Researcher: The target is the archaeal 30S ribosomal protein S9.

Target sequence: MASKKKGISTKGKKKEAKARATITAGKGVVRINSRSIETIPQEYIRQFIREPIDLCPHISQQVDIEVDAMGGGFVGQAVAARSAIAKALIEYAHDERLKKKFLAYDRLLLVDDPRRVEPKKPLGTKARKRKQLSKR

Starting minibinder sequence: QYFNVEGVKNGEEMFREFMRILLELVEEGMSKRELRMIKRRMMHYFIEYAAEEEPDVDLDRYFRELQEVVDLAQ

Predicted structure:
């Protein structure tokens, strides 16, 4: 079945950084400003951007995603791009279970919230059971 | 919230607090797999903090030094 969809576009932003992701049927290629995300030298940034991709490998392997990132700085663009990619995967899959999976993993994948998040300290191995996900 | 960093004034203070937490978890015997997950979440806070507050924080160093602590686990 040809599942090529024209022009599904989504947006992410962080401060002055903006990203537009365009998703089409493909073979798993993801690029930011015409460069594959796999060429990003900072491992932690590469892994950060890949998180939505890695959460849904079956879908990700069947699409190509092109991101146009602009404004702000490098880290802000990475945050914006990650969000745009996550939203694109949701729109392409049209799957509520995937959306819930993304929100449980990290709400910032899908919510462009400008408010600051102040994390709380874990209390050891048992503290992982007691840590709380705050609602905004 | 995942980590309580109330009163932290910059990325370096956040890094020191996260390092202390990670070392305590290693002493408590937390598995390497769980420590890698926690390190990943710590890096999320640094990335968001850098994007929001201090673009020039040394994320490369934070990542490397936290990884070295994870590598101490059995």
């Amino acid at each position: 079945m040809a599942s090529k969809k024209k022009g599904i576009s989504t947006k992410g932003k962080k401060k002055e950084a903006k990203a537009r992701a365009t998703i089409t049927a493909g073979k798993g290629v993801v690029r930011i400003n015409s460069r594959s995300i796999e060429t990003i030298p900072q491992e932690y940034i590469r892994q950060f951007i890949r998180e939505p991709i890695d959460l849904c490998p079956h879908i990700s392997q069947q699409v190509d995603i092109e991101v146009d990132a602009m404004g702000g700085g490098f880290v802000g663009q990475a945050v914006a791009a990650r969000s745009a990619i996550a939203k694109a995967l949701i729109e392409y899959a049209h799957d509520e279970r995937l959306k819930k999976k993304f929100l449980a993993y990290d709400r910032l994948l899908l919510v462009d919230d400008p408010r600051r998040v102040e994390p709380k300290k874990p209390l050891g191995t048992k503290a992982r059971k007691r840590k709380q996900l705050s609602k905004r | 919230q995942y980590f309580n960093v109330e009163g932290v004034k910059n990325g370096e203070e956040m890094f020191r607090e996260f390092m202390r937490i990670l070392l305590e978890l290693v002493e408590e015997g937390m598995s390497k797999r769980e420590l890698r997950m926690i390190k990943r979440r710590m890096m999320h806070y640094f990335i968001e903090y850098a994007a929001e507050e201090e673009p020039d924080v040394d994320l490369d160093r934070y990542f490397r030094e936290l990884q070295e602590v994870v590598d101490l686990a059995q």

Modeller: Every structure and binding outcome here is a computed prediction, with nothing measured in an experiment.

Researcher: Binder K39, in helix 2, has no steady contact with the target. Does K39M leave predicted affinity intact?

Modeller: Yes, it is essentially intact. The pose shifts, but methionine finds no steady partner either, which probably explains the indifference. The starting design remains the parent sequence, the one substitutions build on.

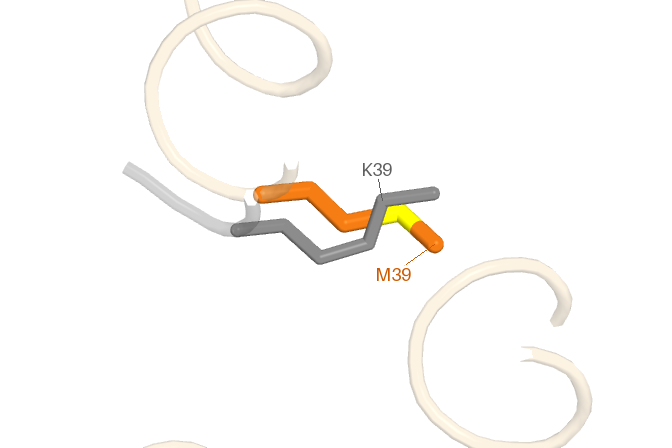
K39M is shown with the old side chain gray and the new one orange; target residues, blue in these close-ups, are too distant to appear. These views use one predicted model apiece and draw its polar contacts as dashes; some don't hold up in repeat predictions, and the text doesn't count them.

Researcher: Binder E28 grazes target T125, while V5 and M37 have no steady contacts. If the parent sequence acquires V5I, E28M and M37L, which way would binding move?

Modeller: Downward, the prediction says. None of the new residues holds a contact. In the shifted pose the binder gains packing on target V75 and I45, but its H44 loses target F48 and E51. That loss may outweigh the gains.

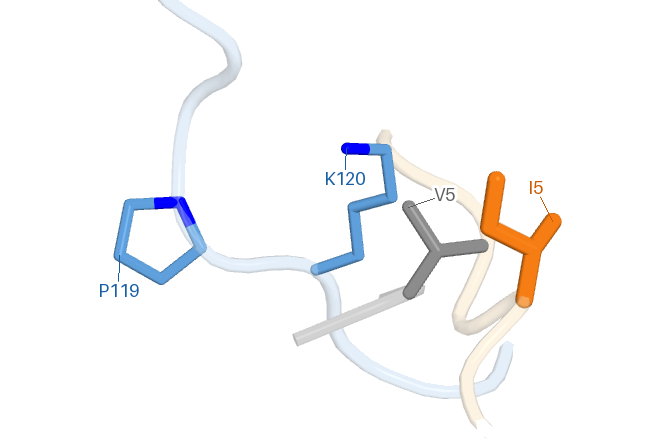
V5I is shown near target P119 and K120.

Researcher: Binder M43, in helix 2, packs against target Y44. Can you tell me whether M43G makes a weaker binder?

Modeller: Yes, a far weaker one is predicted. Glycine loses that packing, and binder L59 and D60 also let go of the tyrosine, despite new contacts elsewhere. Methionine probably helps enclose the ring, and glycine may also loosen the helix.

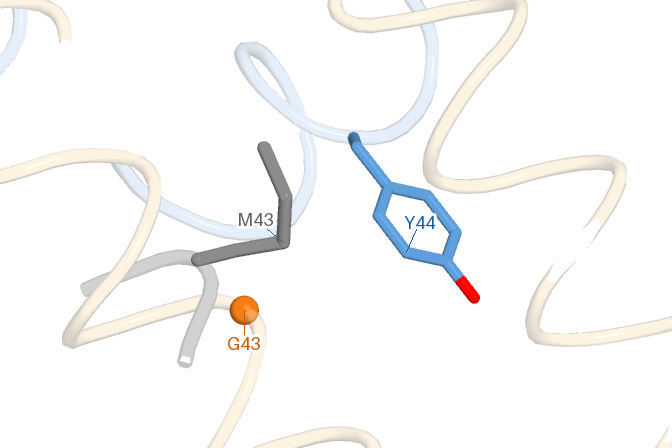
M43G is shown beside target Y44.

Researcher: Binder Y2 brushes the target around P119 and Q132, V5 has no steady partner, and D60 in helix 3 packs against and hydrogen-bonds to target Y44. Is predicted binding lower or higher after Y2Q, V5I and D60L?

Modeller: Much lower, and the binder cannot be placed reliably. Leucine cannot make aspartate's side-chain hydrogen bonds, a plausible cost, though the other substitutions may contribute.

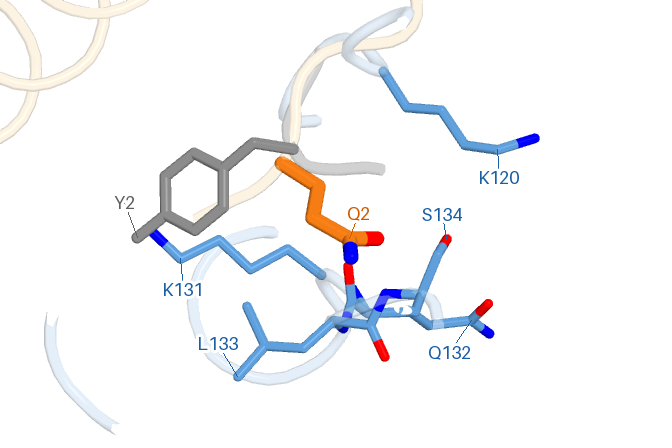
Y2Q is overlaid on the parent complex near target K120, K131, Q132 and L133.

Researcher: Binder A51, in helix 2, rests against target K14 and V75. Does A51L preserve affinity?

Modeller: No, predicted affinity drops sharply, and no dependable pose emerges. Leucine may be hard to accommodate with the surrounding residues of this parent sequence.

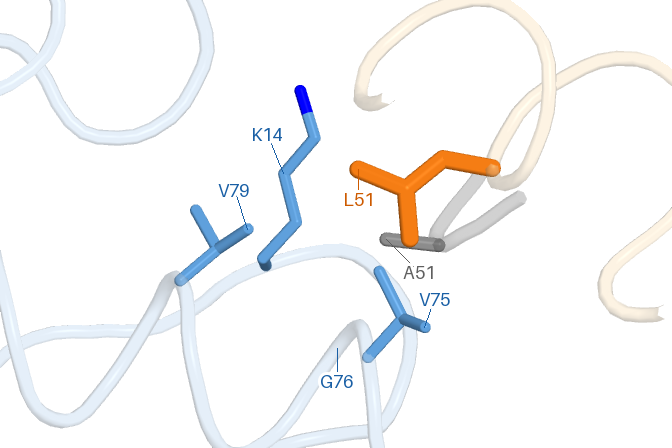
A51L is shown with target K14, V75, G76 and V79.

Researcher: Binder R41 and A50 lightly touch target Y105 and V75, respectively. E52 forms a salt bridge with target K14, plus packing and a backbone hydrogen bond with K15. Where would R41K, A50L and E52Q send binding?

Modeller: Steeply downward, most likely, with the binder's placement uncertain. Added bulk near target V75 could be responsible, but these substitutions cannot be separated.

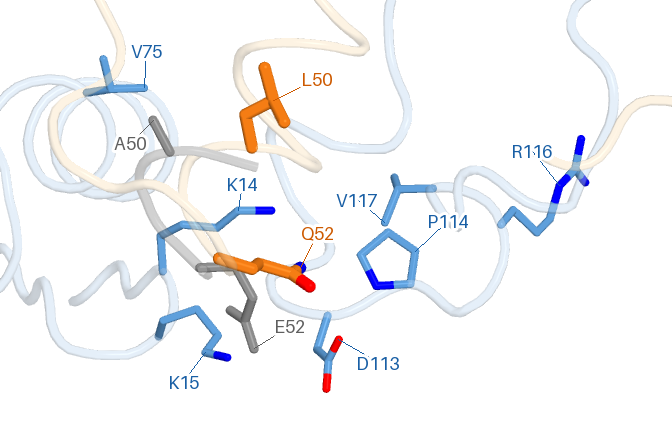
E52Q and A50L are shown near target K14, K15 and V75.

Researcher: Binder F18 has no steady contact. I47 packs on target Y44, I45 and F48, and E48 pairs with target K14 and touches L108. I wonder whether F18Q, I47M and E48L weaken the binder.

Modeller: Yes, greatly, according to the prediction. Binder M47 keeps only target F48, L48 trades its predecessor's contacts for target V79, and H44 loses target E51. Branched isoleucine may fit that hydrophobic patch better, and F18Q could also disturb the binder's fold.

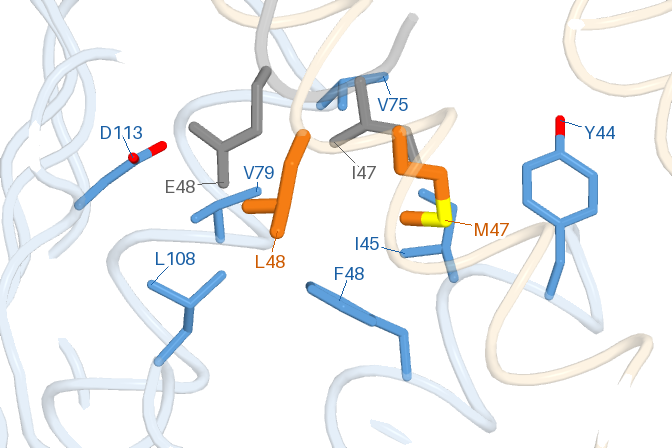
I47M and E48L are shown with target Y44, I45, F48, V79 and L108.

Researcher: Binder N4 skims target K120 and K121, I21 lacks a steady contact, and F63 packs on target E43 and Y44. Is binding lower or higher with N4R, I21D and F63R?

Modeller: Far lower in the prediction, without a trustworthy pose. Charges replace hydrophobic side chains in helices 1 and 3, which could damage both the fold and the packing on target Y44.

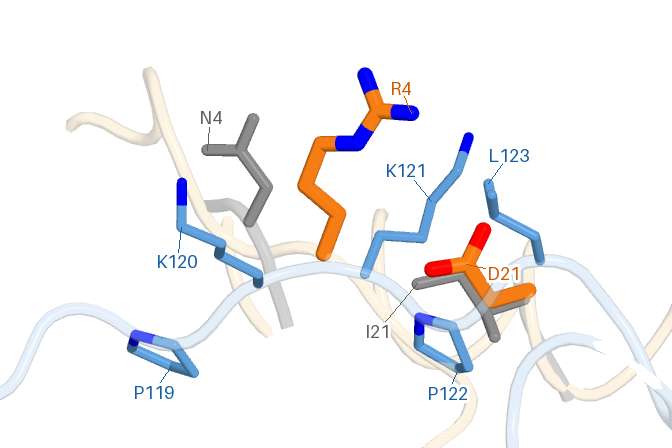
I21D and N4R are overlaid on the parent complex beside target P119 through L123.

Researcher: Take binder N4 again, with A51, which touches target K14 and V75, and E52, which holds target K14 and K15. Does affinity survive N4D, A51Q and E52V?

Modeller: No, predicted affinity falls steeply and the pose is unresolved. Valine offers no polar group to target K14, and glutamine may crowd V75, but neither effect is isolated.

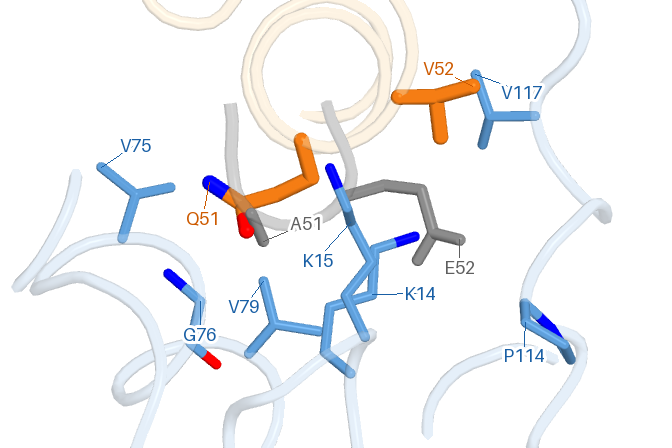
A51Q and E52V are shown near target K14, K15, V75 and V79.

Researcher: Binder Q1 grazes target E118 to K120, I47 lies on target Y44, I45 and F48, and F63 on target E43 and Y44. Suppose the parent sequence acquires Q1I, I47M and F63W: which way does binding go?

Modeller: Far downward, most likely, and no reliable complex is predicted. The residues around target Y44 stay hydrophobic, so their shape may matter as much as their chemistry.

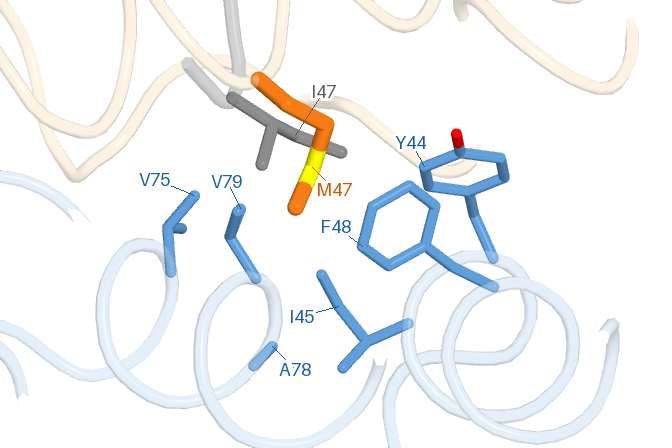
I47M is shown with target Y44, I45, F48 and V75.

Researcher: Binder V5 sits in a loop with no steady target contact. Could you tell me whether V5I alone makes a weaker binder?

Modeller: Yes, it is predicted to be much weaker. Isoleucine makes no steady contact either. As the pose shifts, binder H44 gains a hydrogen bond to target D106 and loses packing on E51, while A50 settles on target V75. These contacts do not explain so large a drop, and V5I clouds the earlier designs that contain it.

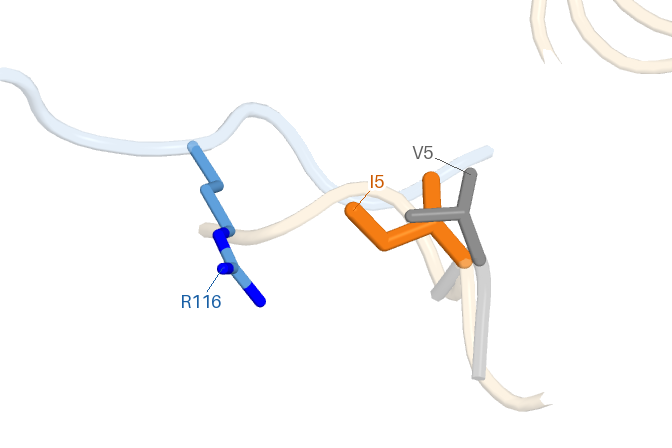
V5I is shown near target R116, with the old binder overlaid on the new pose.

Researcher: Binder F3 packs on target K120 and K121, Y45 has no steady partner, and E48 contacts target K14 and L108. Is binding lower or higher after F3E, Y45K and E48A?

Modeller: Predicted binding is much lower, with no convincing placement. Losing aromatic rings and shrinking residue 48 plausibly removes too much packing. The parent sequence is still the starting design.

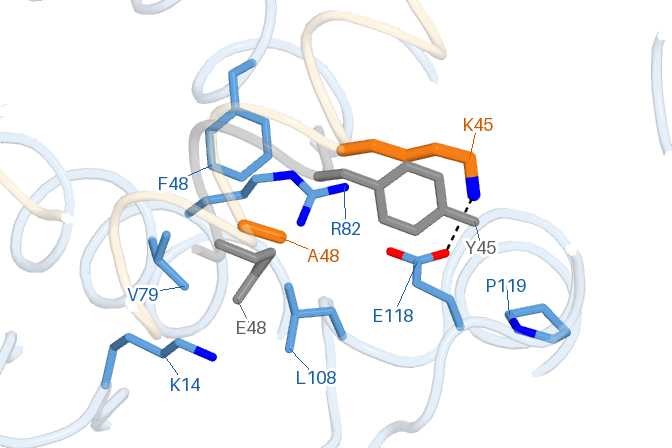
E48A and Y45K are shown near target K14, F48, L108 and P119.

Researcher: Binder L23 has no steady contact. H44 packs on target F48 and E51 and hydrogen-bonds to the latter, and E48 has its salt bridge to target K14 and packing on L108. Do L23R, H44N and E48F leave affinity intact?

Modeller: Predicted affinity actually increases, and this design becomes the parent sequence. In a shifted pose, binder N44 still touches target F48 and hydrogen-bonds to E51, while R23 has no steady partner. The binder's new F48 gives up the salt bridge and packs on target F48, V79 and L108. Covering that hydrophobic patch may help, but the credit belongs to the set.

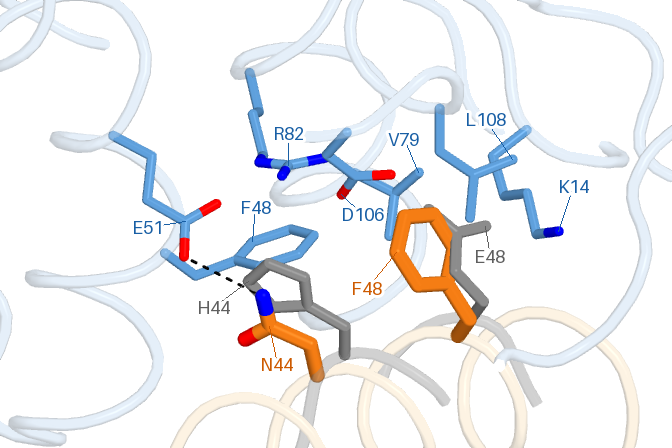
E48F and H44N are shown with target F48, E51, V79 and L108.

Researcher: Binder A51 still rests on target K14 and V75. If this parent sequence acquires A51L, which direction would binding move?

Modeller: Probably nowhere; the prediction stays flat, so alanine is kept. Leucine adds packing on target G76 and V79 and a backbone hydrogen bond to K15, but binder E52 and D60 lose their backbone hydrogen bonds. Since the same substitution was very costly earlier, room for bulk here seems to depend on the neighbours and the pose.

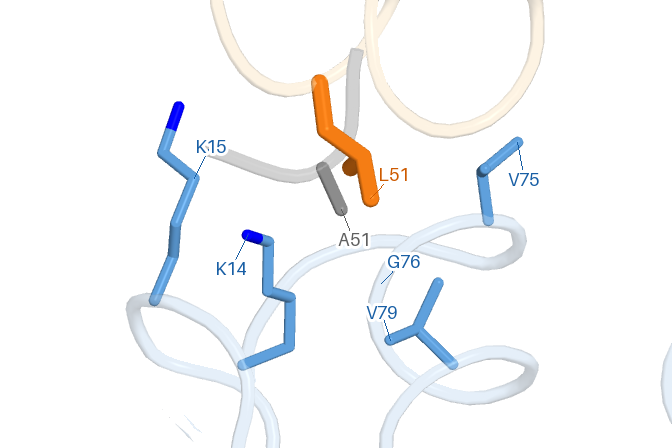
A51L is shown with target K14, K15, V75, G76 and V79.

Researcher: Binder F48 packs on target F48, V79 and L108. I wonder whether F48K makes a weaker binder.

Modeller: Not weaker, just about equivalent in the prediction, and phenylalanine stays. Lysine keeps the packing on target F48 and L108, loses V79, and forms a salt bridge with D106 while approaching the like-charged R82. Binder F3 also slips off target K121. The long chain and the salt bridge may together stand in for the ring.

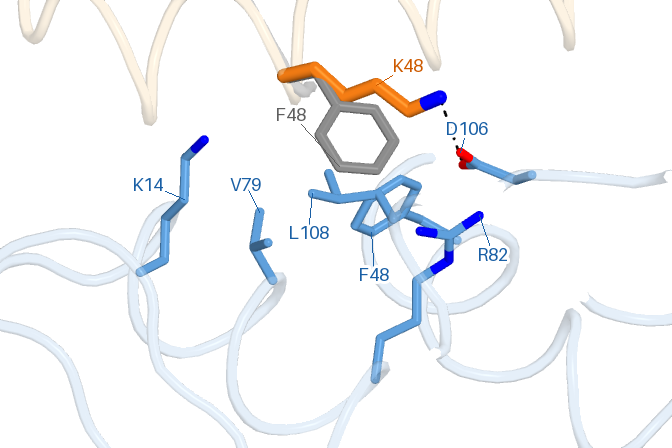
F48K is shown with target F48, R82, D106 and L108.

Researcher: Binder F3 now packs on target K121 and P122, M43 on target Y44, and F48 on target F48, V79 and L108. Is binding lower or higher after F3E, M43G and F48L?

Modeller: Lower, by the prediction. Leucine retains the same partners, but E3 only brushes the target and G43 loses Y44. Binder F63 leaves target E43, while R40 gains target Y105. M43G is a likely contributor, given its effect alone.

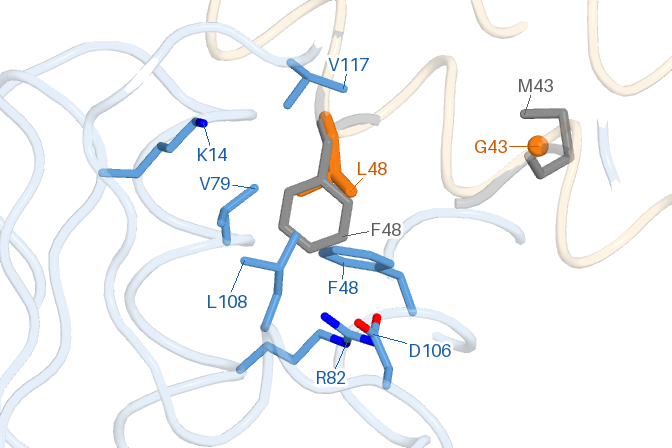
F48L and M43G are shown with target F48, V79 and L108.

Researcher: Binder F63, in helix 3, packs against target E43 and Y44. Is affinity intact after F63L?

Modeller: No, predicted affinity drops. Leucine reaches target Y44 but not E43, and binder D60 loses its backbone hydrogen bond to that tyrosine, although I21 gains target L123. The broader ring probably seats helix 3 better.

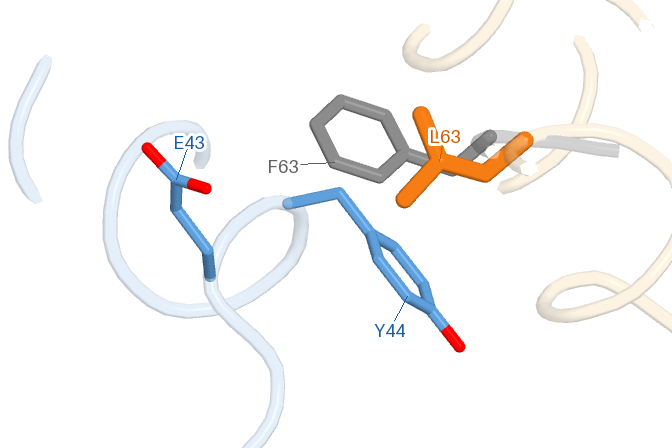
F63L is shown beside target E43 and Y44.

Researcher: Binder E52 makes a salt bridge with target K14 and a backbone hydrogen bond with K15. If the parent sequence acquires E52N, which way would binding move?

Modeller: Upward, most likely, and the substitution is kept. Asparagine hydrogen-bonds to target K14 and preserves the backbone bond to K15. A negative charge appears unnecessary here, and the shorter polar side chain may fit more comfortably.

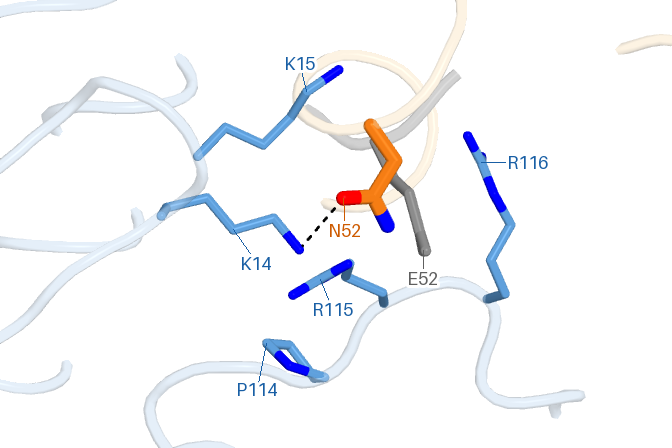
E52N is shown with target K14, K15, P114 and R116.

Researcher: Which design is best overall?

Modeller: That one, carrying L23R, H44N, E48F and E52N. It is predicted to bind far better than the starting design, with a confidently modelled interface.

Final sequence: QYFNVEGVKNGEEMFREFMRILRELVEEGMSKRELRMIKRRMMNYFIFYAANEEPDVDLDRYFRELQEVVDLAQ

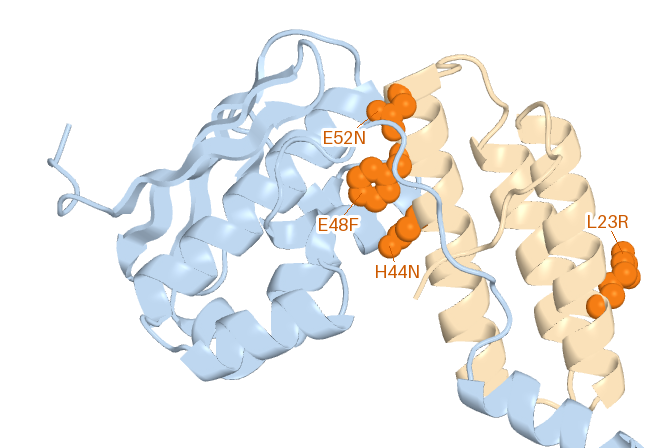
The final complex is shown with the target pale blue, the binder pale orange, and side chains that differ from the start as orange spheres.

Researcher: What does this target want from a binder?

Modeller: The predictions favor enclosing target Y44 with binder M43, I47, L59 and F63, while D60 supplies hydrogen bonds. Methionine at 43 and phenylalanine at 63 have the most direct support.

Along helix 2, they favor a polar residue at 44 reaching target E51, and phenylalanine or lysine at 48 lying on target F48 and L108. Alanine is the safer choice at 51, and asparagine at 52 suits target K14 and K15. Further modelled contacts, less well tested, put binder F3, V5, F18, I21, M42 and Y45 along the target's loop from P119 to L123, with binder E24 and E34 pairing with target K131 and K126.

The predictions argue against glycine at 43, leucine at 63 and isoleucine at 5. They also suggest caution with reshaping I47, removing D60's polar group or putting charges in place of the binder's contacting hydrophobic residues, though those changes appear only in combination.